# Nanobody substitutions against a DUF1806 domain-containing protein

The target is a DUF1806 domain-containing protein from the Terrabacteria group.

Target sequence: MQPISPEKIQPLLEHFCNRDVYLHLETTNGSYAVLRGEKTISVGSFVRNVVVRFERGMITGNGPYRVGLKMEHGWIYAEGLTDWDPASTENVLLMAGHDEEGRLMIAFQLSVTPFGTESGEKE

Starting nanobody, numbered sequentially along the chain: QVQLVESGGGVVQAGGSLRLSCAASGSIYSINSMAWYRQAPGNVRRLVAAINSLDGYTNYEDSVRGRFTISRDNAENTVSLQMNSLKPEDTAIYYCNVIALLRRSGRFHESWGQGTQVTVSS

Predicted complex (target, then binder):
């Protein structure tokens, strides 16, 4: 991943609007241990392959960034975002956030297909 | 744990070709994207090429577009970079990058290779 350019993220968020998409959102304050494969309890939220439909997506801040997804009857916020994958498209957006010590604190991902399934160009 | 093994670097004359390869192994549930980055002396690490696992979308740095081709093999855990019409400006350390979900935790993980030197002589 590379540092977020909000001007590149905002158009991608807009392309995900008003369609059913899959969310991967994980937060943890146990990131110090879990990232190294240790068996610890994750303290936070873990969402994988939940279908969401949002009317508006916004990235704000000056680093770390916040992404807000406004839904018909609610919203989702992901804060502390620092990095993104430049292979992201209107069909898959991969972002993450790290603390000052470089530890993963948040992953925020949107996809038009479920995460962790066989997909793409495999023949 | 994810381990990356890079190969294919070396010294080549301008106009030549090299093929870099990177194999990912370990406790991988799924790979979300694979990429090559490079770092020339005195510069920051920058994207060369990336490929996502969803639709196989490829993204290239402008200076390599039409000369370099990123691809995944049938194993899906190996990414290659075919580098044609090499120039002295392509001289750098090339790093493999993998973004995955881990098997046991299902958590996000970004892995970097140790880097492989590519040197293009004039």
């Amino acid at each position: 991943m590379q540092p977020i350019s909000p001007e590149k993220i905002q158009p991608l968020l807009e392309h995900f609007c008003n369609r059913d998409v899959y969310l991967h959102l994980e937060t943890t304050n146990g990131s110090y241990a879990v990232l190294r494969g240790e068996k610890t309890i994750s303290v936070g939220s873990f969402v994988r392959n939940v279908v969401v439909r949002f009317e508006r997506g916004m990235i704000t801040g000056n680093g770390p960034y916040r992404v807000g997804l406004k839904m018909e009857h609610g919203w989702i916020y992901a804060e502390g975002l620092t990095d993104w994958d430049p292979a992201s498209t209107e069909n898959v957006l991969l972002m993450a956030g790290h603390d000052e010590e470089g530890r993963l604190m948040i992953a925020f991902q949107l996809s038009v297909t479920p995460f962790g399934t066989e997909s793409g160009e495999k023949e | 744990q994810v381990q990356l093994v890079e190969s294919g670097g070396g010294v080549v004359q301008a106009g030549g070709s090299l093929r870099l390869s990177c194999a990912a192994s370990g406790s991988i549930y799924s790979i979300n994207s694979m990429a090559w980055y490079r770092q020339a002396p005195g510069n920051v690490r920058r994207l060369v090429a990336a490929i996502n696992s969803l639709d196989g979308y490829t993204n290239y740095e402008d200076s390599v577009r039409g000369r370099f081709t990123i691809s995944r093999d049938n194993a899906e855990n190996t990414v290659s970079l075919q580098m044609n019409s090499l120039k002295p400006e392509d001289t750098a350390i090339y790093y493999c990058n993998v973004i995955a979900l881990l098997r046991r935790s299902g958590r996000f993980h970004e892995s970097w290779g140790q880097g492989t030197q590519v040197t293009v002589s004039s």

All structures and effects described here are computed predictions, and none has been confirmed by experiment.

## 1. N to W at position 32

In CDR1 of the starting nanobody, our first parent sequence, N32 hydrogen bonds to the target's Q109. Replacing it with tryptophan makes predicted affinity fall sharply. The mutant has no reliable pose, probably because a bulky indole cannot stand in for a small, well-placed amide.

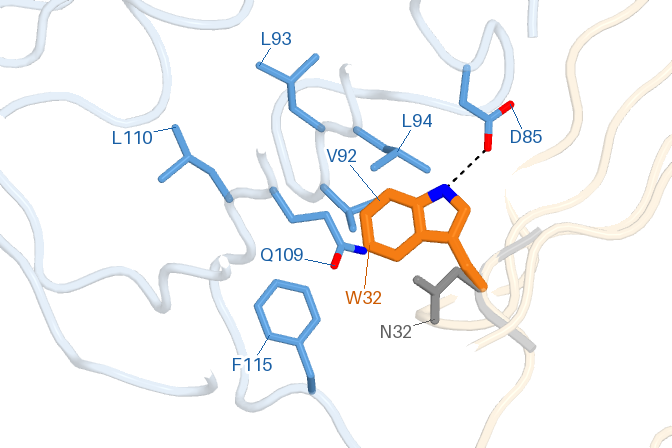
N to W at position 32 near D85 and Q109, with the old side chain gray, the new one orange and target residues blue. Throughout, dashed lines are the polar contacts of just the one model drawn; the text goes by what most predictions agree on, which may be fewer bonds.

## 2. I to D at position 51

I51, in CDR2, only grazes the target's A87. With aspartate here, the nanobody is far less likely to bind, by the model, and finds no convincing placement. So slight a contact cannot explain this. Isoleucine at this position usually faces a nanobody's core, where a charge could unsettle the loop.

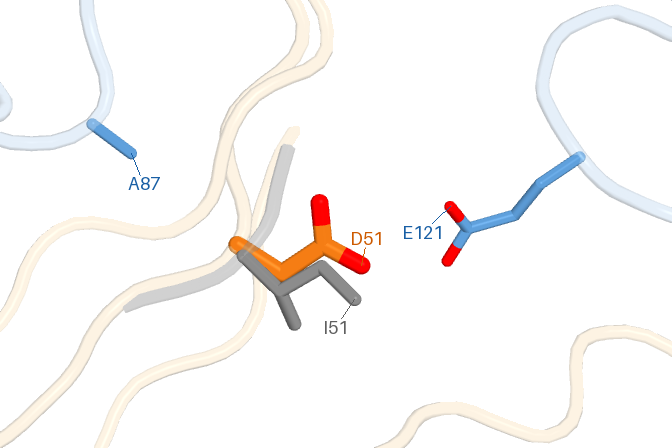
I to D at position 51, overlaid on the parent pose, with target A87 and E121.

## 3. E to Y at position 110

E110, in CDR3, lies against the target's M1 and hydrogen bonds to its backbone. Tyrosine in its place lowers predicted affinity. It keeps both interactions and reaches the target's H98, while the binder's Y37 and Y57 pick up packing. However, the binder's L54 and D55 lose contacts with the target's T113 and N91. The contacts give no clear verdict, though a carboxylate may better suit the target's amino terminus.

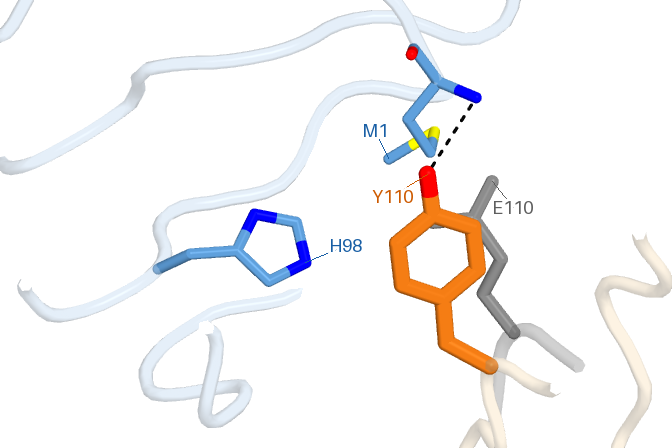
E to Y at position 110, with target M1 and H98.

## 4. F to S at position 108

F108, in CDR3, rests on the target's Q109 and makes a backbone hydrogen bond to E26. When it becomes serine, predicted affinity drops steeply and the pose is uncertain. Serine still has the backbone needed for that bond, so the likely loss is the large nonpolar ring that seats the loop.

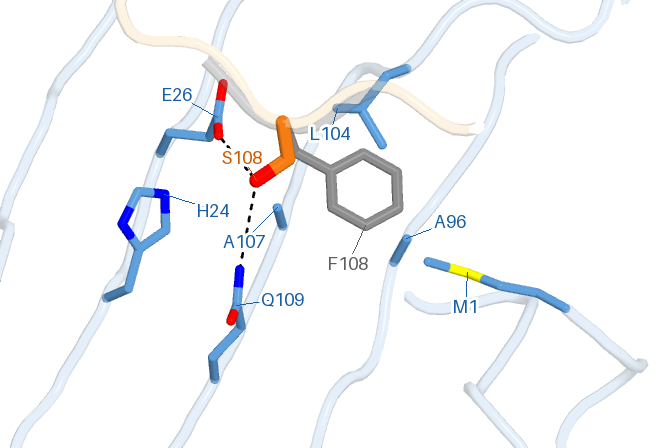
F to S at position 108, with target residues including E26, L104 and Q109.

## 5. I to Y at position 99

I99, also in CDR3, nestles against the target's M1, D85 and L94. The tyrosine mutant is much less likely to bind, by the model, and no trustworthy complex emerges. A space that suits a compact branched side chain is presumably too tight for a phenol ring.

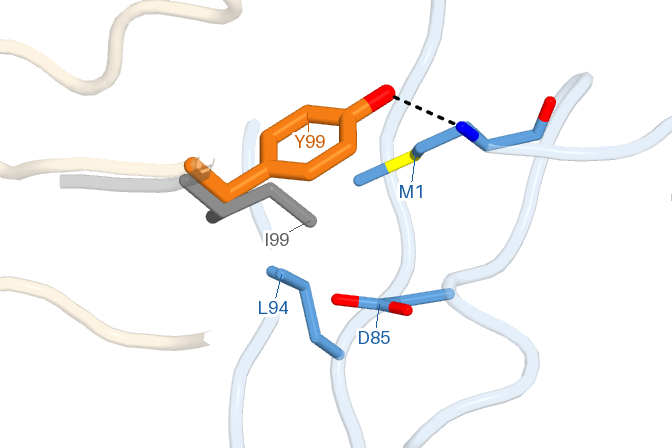
I to Y at position 99, with target M1, D85 and L94.

## 6. L to G at position 54

L54 extends from CDR2 onto the target's N91, V92 and T113. Substituting glycine brings a large fall in predicted affinity. The model cannot settle on a pose, plausibly because nothing now covers V92 and the loop has become more flexible.

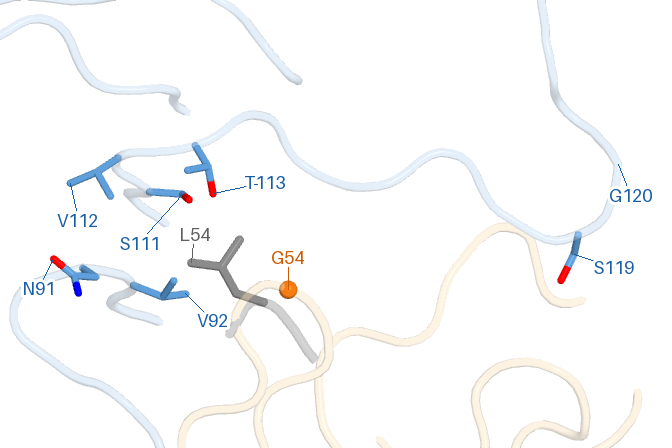
L to G at position 54, with target residues including N91, V92 and T113.

## 7. R to E at position 107

R107, in CDR3, forms a salt bridge with the target's E26 and leans on E26 and T28. Reverse the charge with glutamate and predicted affinity falls. The mutant's placement is unreliable, but repulsion between two neighbouring carboxylates is the natural inference.

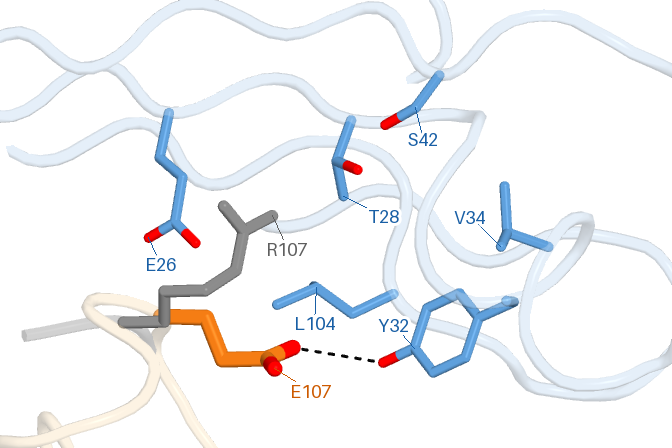
R to E at position 107, with target residues including E26 and T28.

## 8. Y to T at position 29

Y29, in CDR1, lies against G116 in a target loop. Threonine leaves predicted affinity essentially unchanged, and the parent sequence stays. T29 makes no consistent target contact, and the binder also loses L54's packing on T113 and F108's bond to E26. The tyrosine ring apparently contributes little.

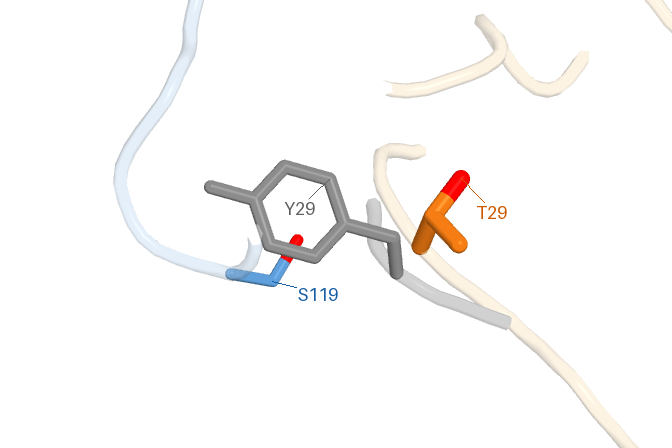
Y to T at position 29, with the parent overlaid on the mutant pose and target S119 drawn.

## 9. L to R at position 54

This time L54, which covers the target's N91, V92 and T113, becomes arginine. The mutant is about as likely to bind as the parent sequence, by the model, and is not adopted. R54 still packs on V92 and hydrogen bonds to the target's S111, T113 and the backbone of T113 and P114, while the binder's D55 loses its bond to N91. Taken with glycine, this suggests that the position needs enough side chain to cover V92, and tolerates a polar tip.

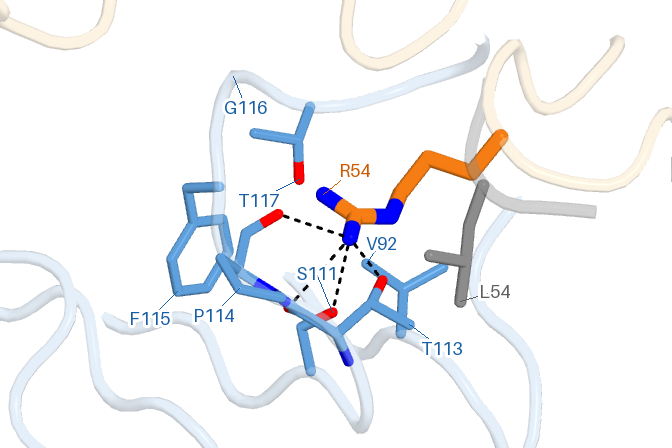
L to R at position 54, with target residues including V92, S111, T113 and P114.

## 10. F to H at position 108

Histidine now replaces F108, the residue touching the target's Q109 and E26. Predicted affinity falls a long way, and the pose cannot be trusted. Since both serine and a polar ring fare badly, phenylalanine's size and hydrophobicity seem to be what count.

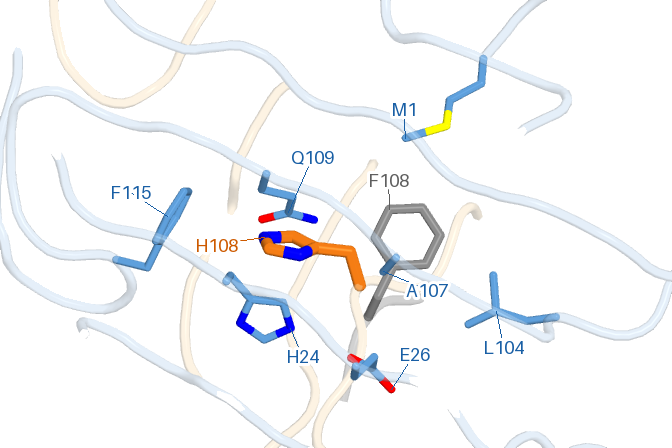
F to H at position 108, overlaid on the parent pose, with target residues including E26, L104 and Q109.

## 11. L to W at position 101

L101, in CDR3, touches the target's R48. With tryptophan here, predicted affinity rises, and this mutant becomes the parent sequence. W101 spans both R48 and H24, and the binder's Y37 gains contact with M1, although L54 and D55 lose contacts with T113 and N91. A broad indole probably suits the flat faces of arginine and histidine, which offer cation–π and stacking interactions.

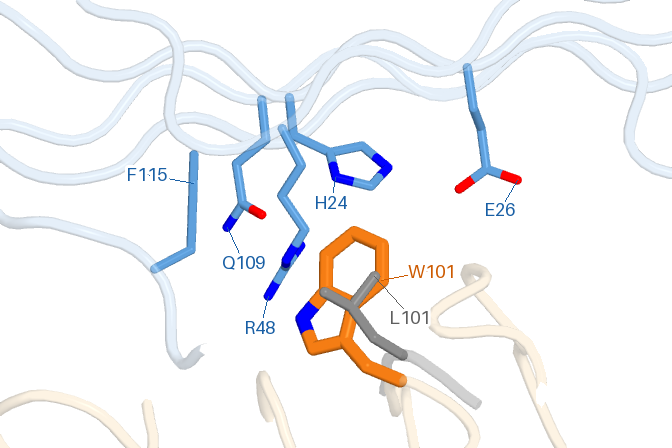
L to W at position 101, with target residues including H24 and R48.

## 12. N to P at position 52

N52, in CDR2, hydrogen bonds to the backbone of the target's A87. Proline makes the nanobody far less likely to bind, by the model. P52 merely packs on A87, and although the binder's D55 regains its bond to N91, F108 loses its bond to E26. Proline cannot donate a hydrogen bond and may also distort the loop.

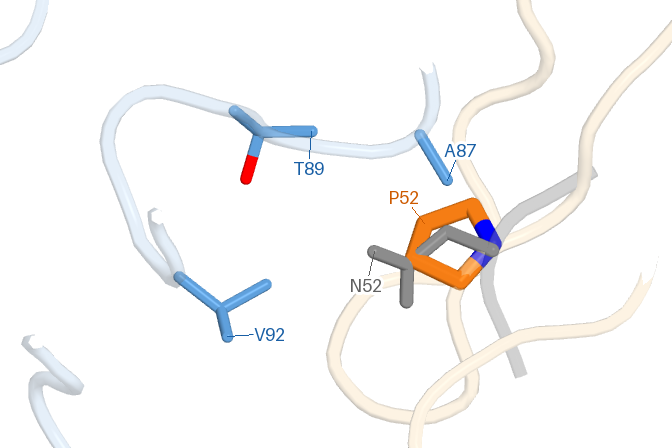
N to P at position 52, with target A87, T89 and V92.

## 13. S to W at position 33

S33, in CDR1, hydrogen bonds to the target's D85. Putting tryptophan here sends predicted affinity sharply down. There is no dependable pose, and the indole probably both crowds the site and removes the hydroxyl that D85 pairs with.

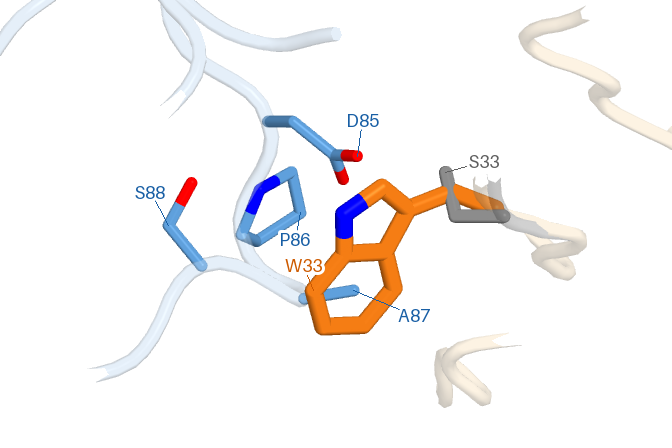
S to W at position 33, overlaid on the parent pose, with target D85 through S88.

## 14. S to R at position 33

The same serine, partner of the target's D85, becomes arginine. Predicted affinity again falls heavily. R33 does form a salt bridge with D85, but the nanobody shifts. It gains contacts with the target's A87, F115 and H24, while its Y29, N32 and Y37 lose theirs with G116, D85 and M1. The long side chain seems to fit only by displacing its neighbours.

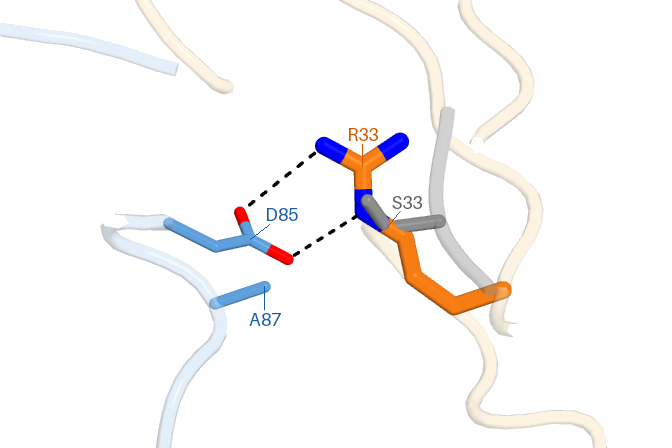
S to R at position 33, with target D85 and A87.

## 15. S to G at position 33

Glycine removes the hydroxyl that S33 offers the target's D85. By the model, this mutant is much less likely to bind, and its pose is unresolved. Crowding cannot be the cause here, so the three substitutions together point to a need for a short hydrogen-bond donor.

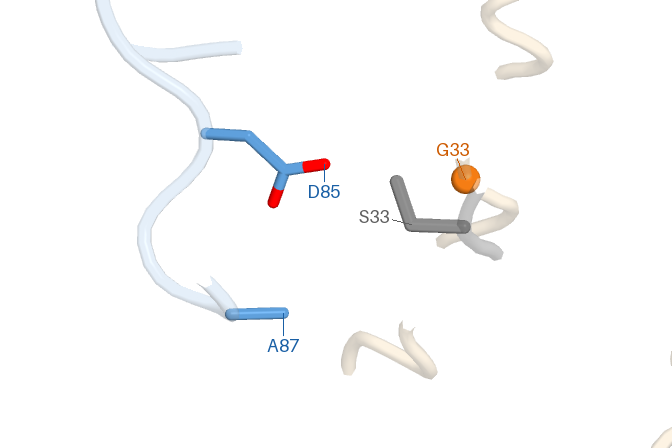
S to G at position 33, with target D85 and A87.

## 16. Y to L at position 29

In the current parent sequence, Y29 packs on the target's G116 and T117 and hydrogen bonds to the T117 backbone. Leucine raises predicted affinity and is carried forward alongside W101. L29 keeps both packing contacts without the hydrogen bond, and the binder's N52 now also packs on A87. The contacts only partly explain the gain, but leucine may fit this loop more comfortably than tyrosine while reaching farther than threonine.

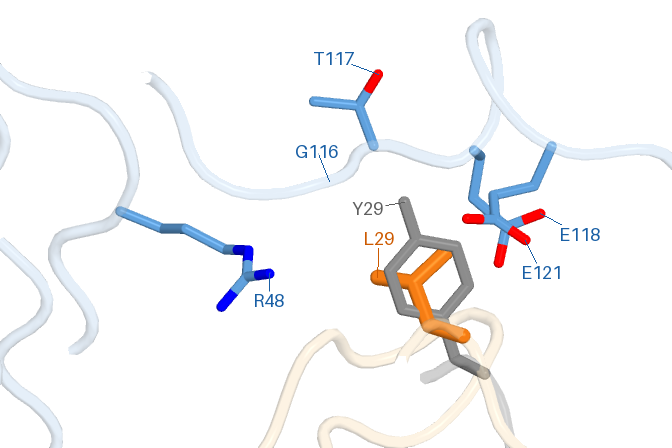
Y to L at position 29, with target residues including G116 and T117.

## 17. G to E at position 106

G106, in CDR3, makes a backbone hydrogen bond to the target's R48. The glutamate mutant is more likely to bind, by the model, and becomes the parent sequence. E106 keeps that bond, adds a salt bridge with R48, packs on R48 and T117, and hydrogen bonds to the E118 backbone. The binder's W101 and R107 also gain contacts with F115 and F46. The acid probably helps by pairing with R48 while tying in the adjacent target loop.

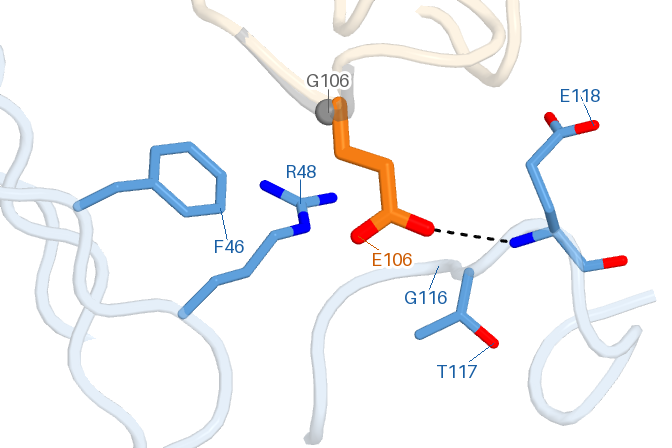
G to E at position 106, with target residues including R48, T117 and E118.

## 18. W to I at position 101

W101 now lies against the target's H24, R48, Q109 and F115. With isoleucine instead, predicted affinity falls, so tryptophan stays. I101 reaches only R48. The binder's L29 and F108 gain some packing, but N32 loses its bond to D85 and E106 its backbone bond to R48. Like leucine, isoleucine appears too small to span this surface.

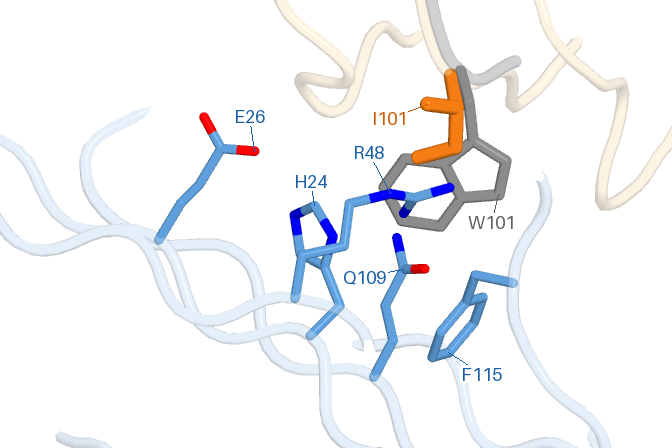
W to I at position 101, with target residues including H24, R48, Q109 and F115.

## What this target wants from a binder

The best design is mutant 17, which carries Y to L at position 29, L to W at position 101 and G to E at position 106. Its modelled interface is confident, and its predicted affinity is far above that of the starting nanobody.

Final sequence: QVQLVESGGGVVQAGGSLRLSCAASGSILSINSMAWYRQAPGNVRRLVAAINSLDGYTNYEDSVRGRFTISRDNAENTVSLQMNSLKPEDTAIYYCNVIAWLRRSERFHESWGQGTQVTVSS

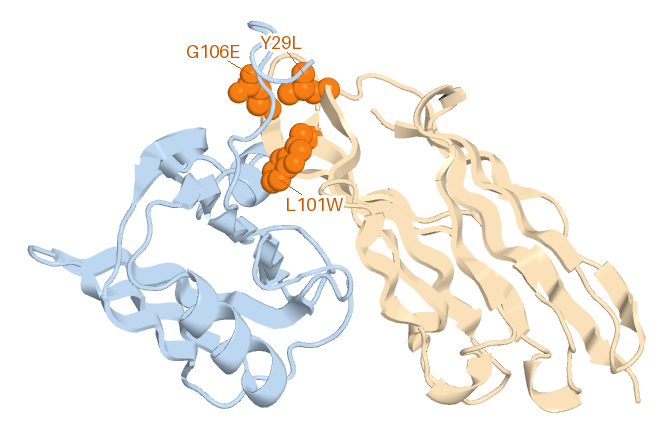
The final complex, with the target pale blue, the binder pale orange and the side chains that differ from the start as orange spheres.

In CDR3, the predictions favor a broad aromatic at 101 over the target's H24 and R48, an acid at 106 for R48, and a base at 107 for E26. They favor compact isoleucine at 99 and phenylalanine at 108, both against the target's M1 and L94, and glutamate over tyrosine at 110.

In CDR1 and CDR2, they favor small polar side chains: N32 and S33 for the target's D85 and Q109, and N52 for the A87 backbone. Position 54 needs enough length to cover V92, while leucine does best of those tried at 29, beside T117.

The changes to avoid, by the model, are bulk at 32, 33 and 99, glycine at 33 or 54, a smaller aliphatic at 101, a polar residue at 108, proline at 52, and an acid at 51 or 107.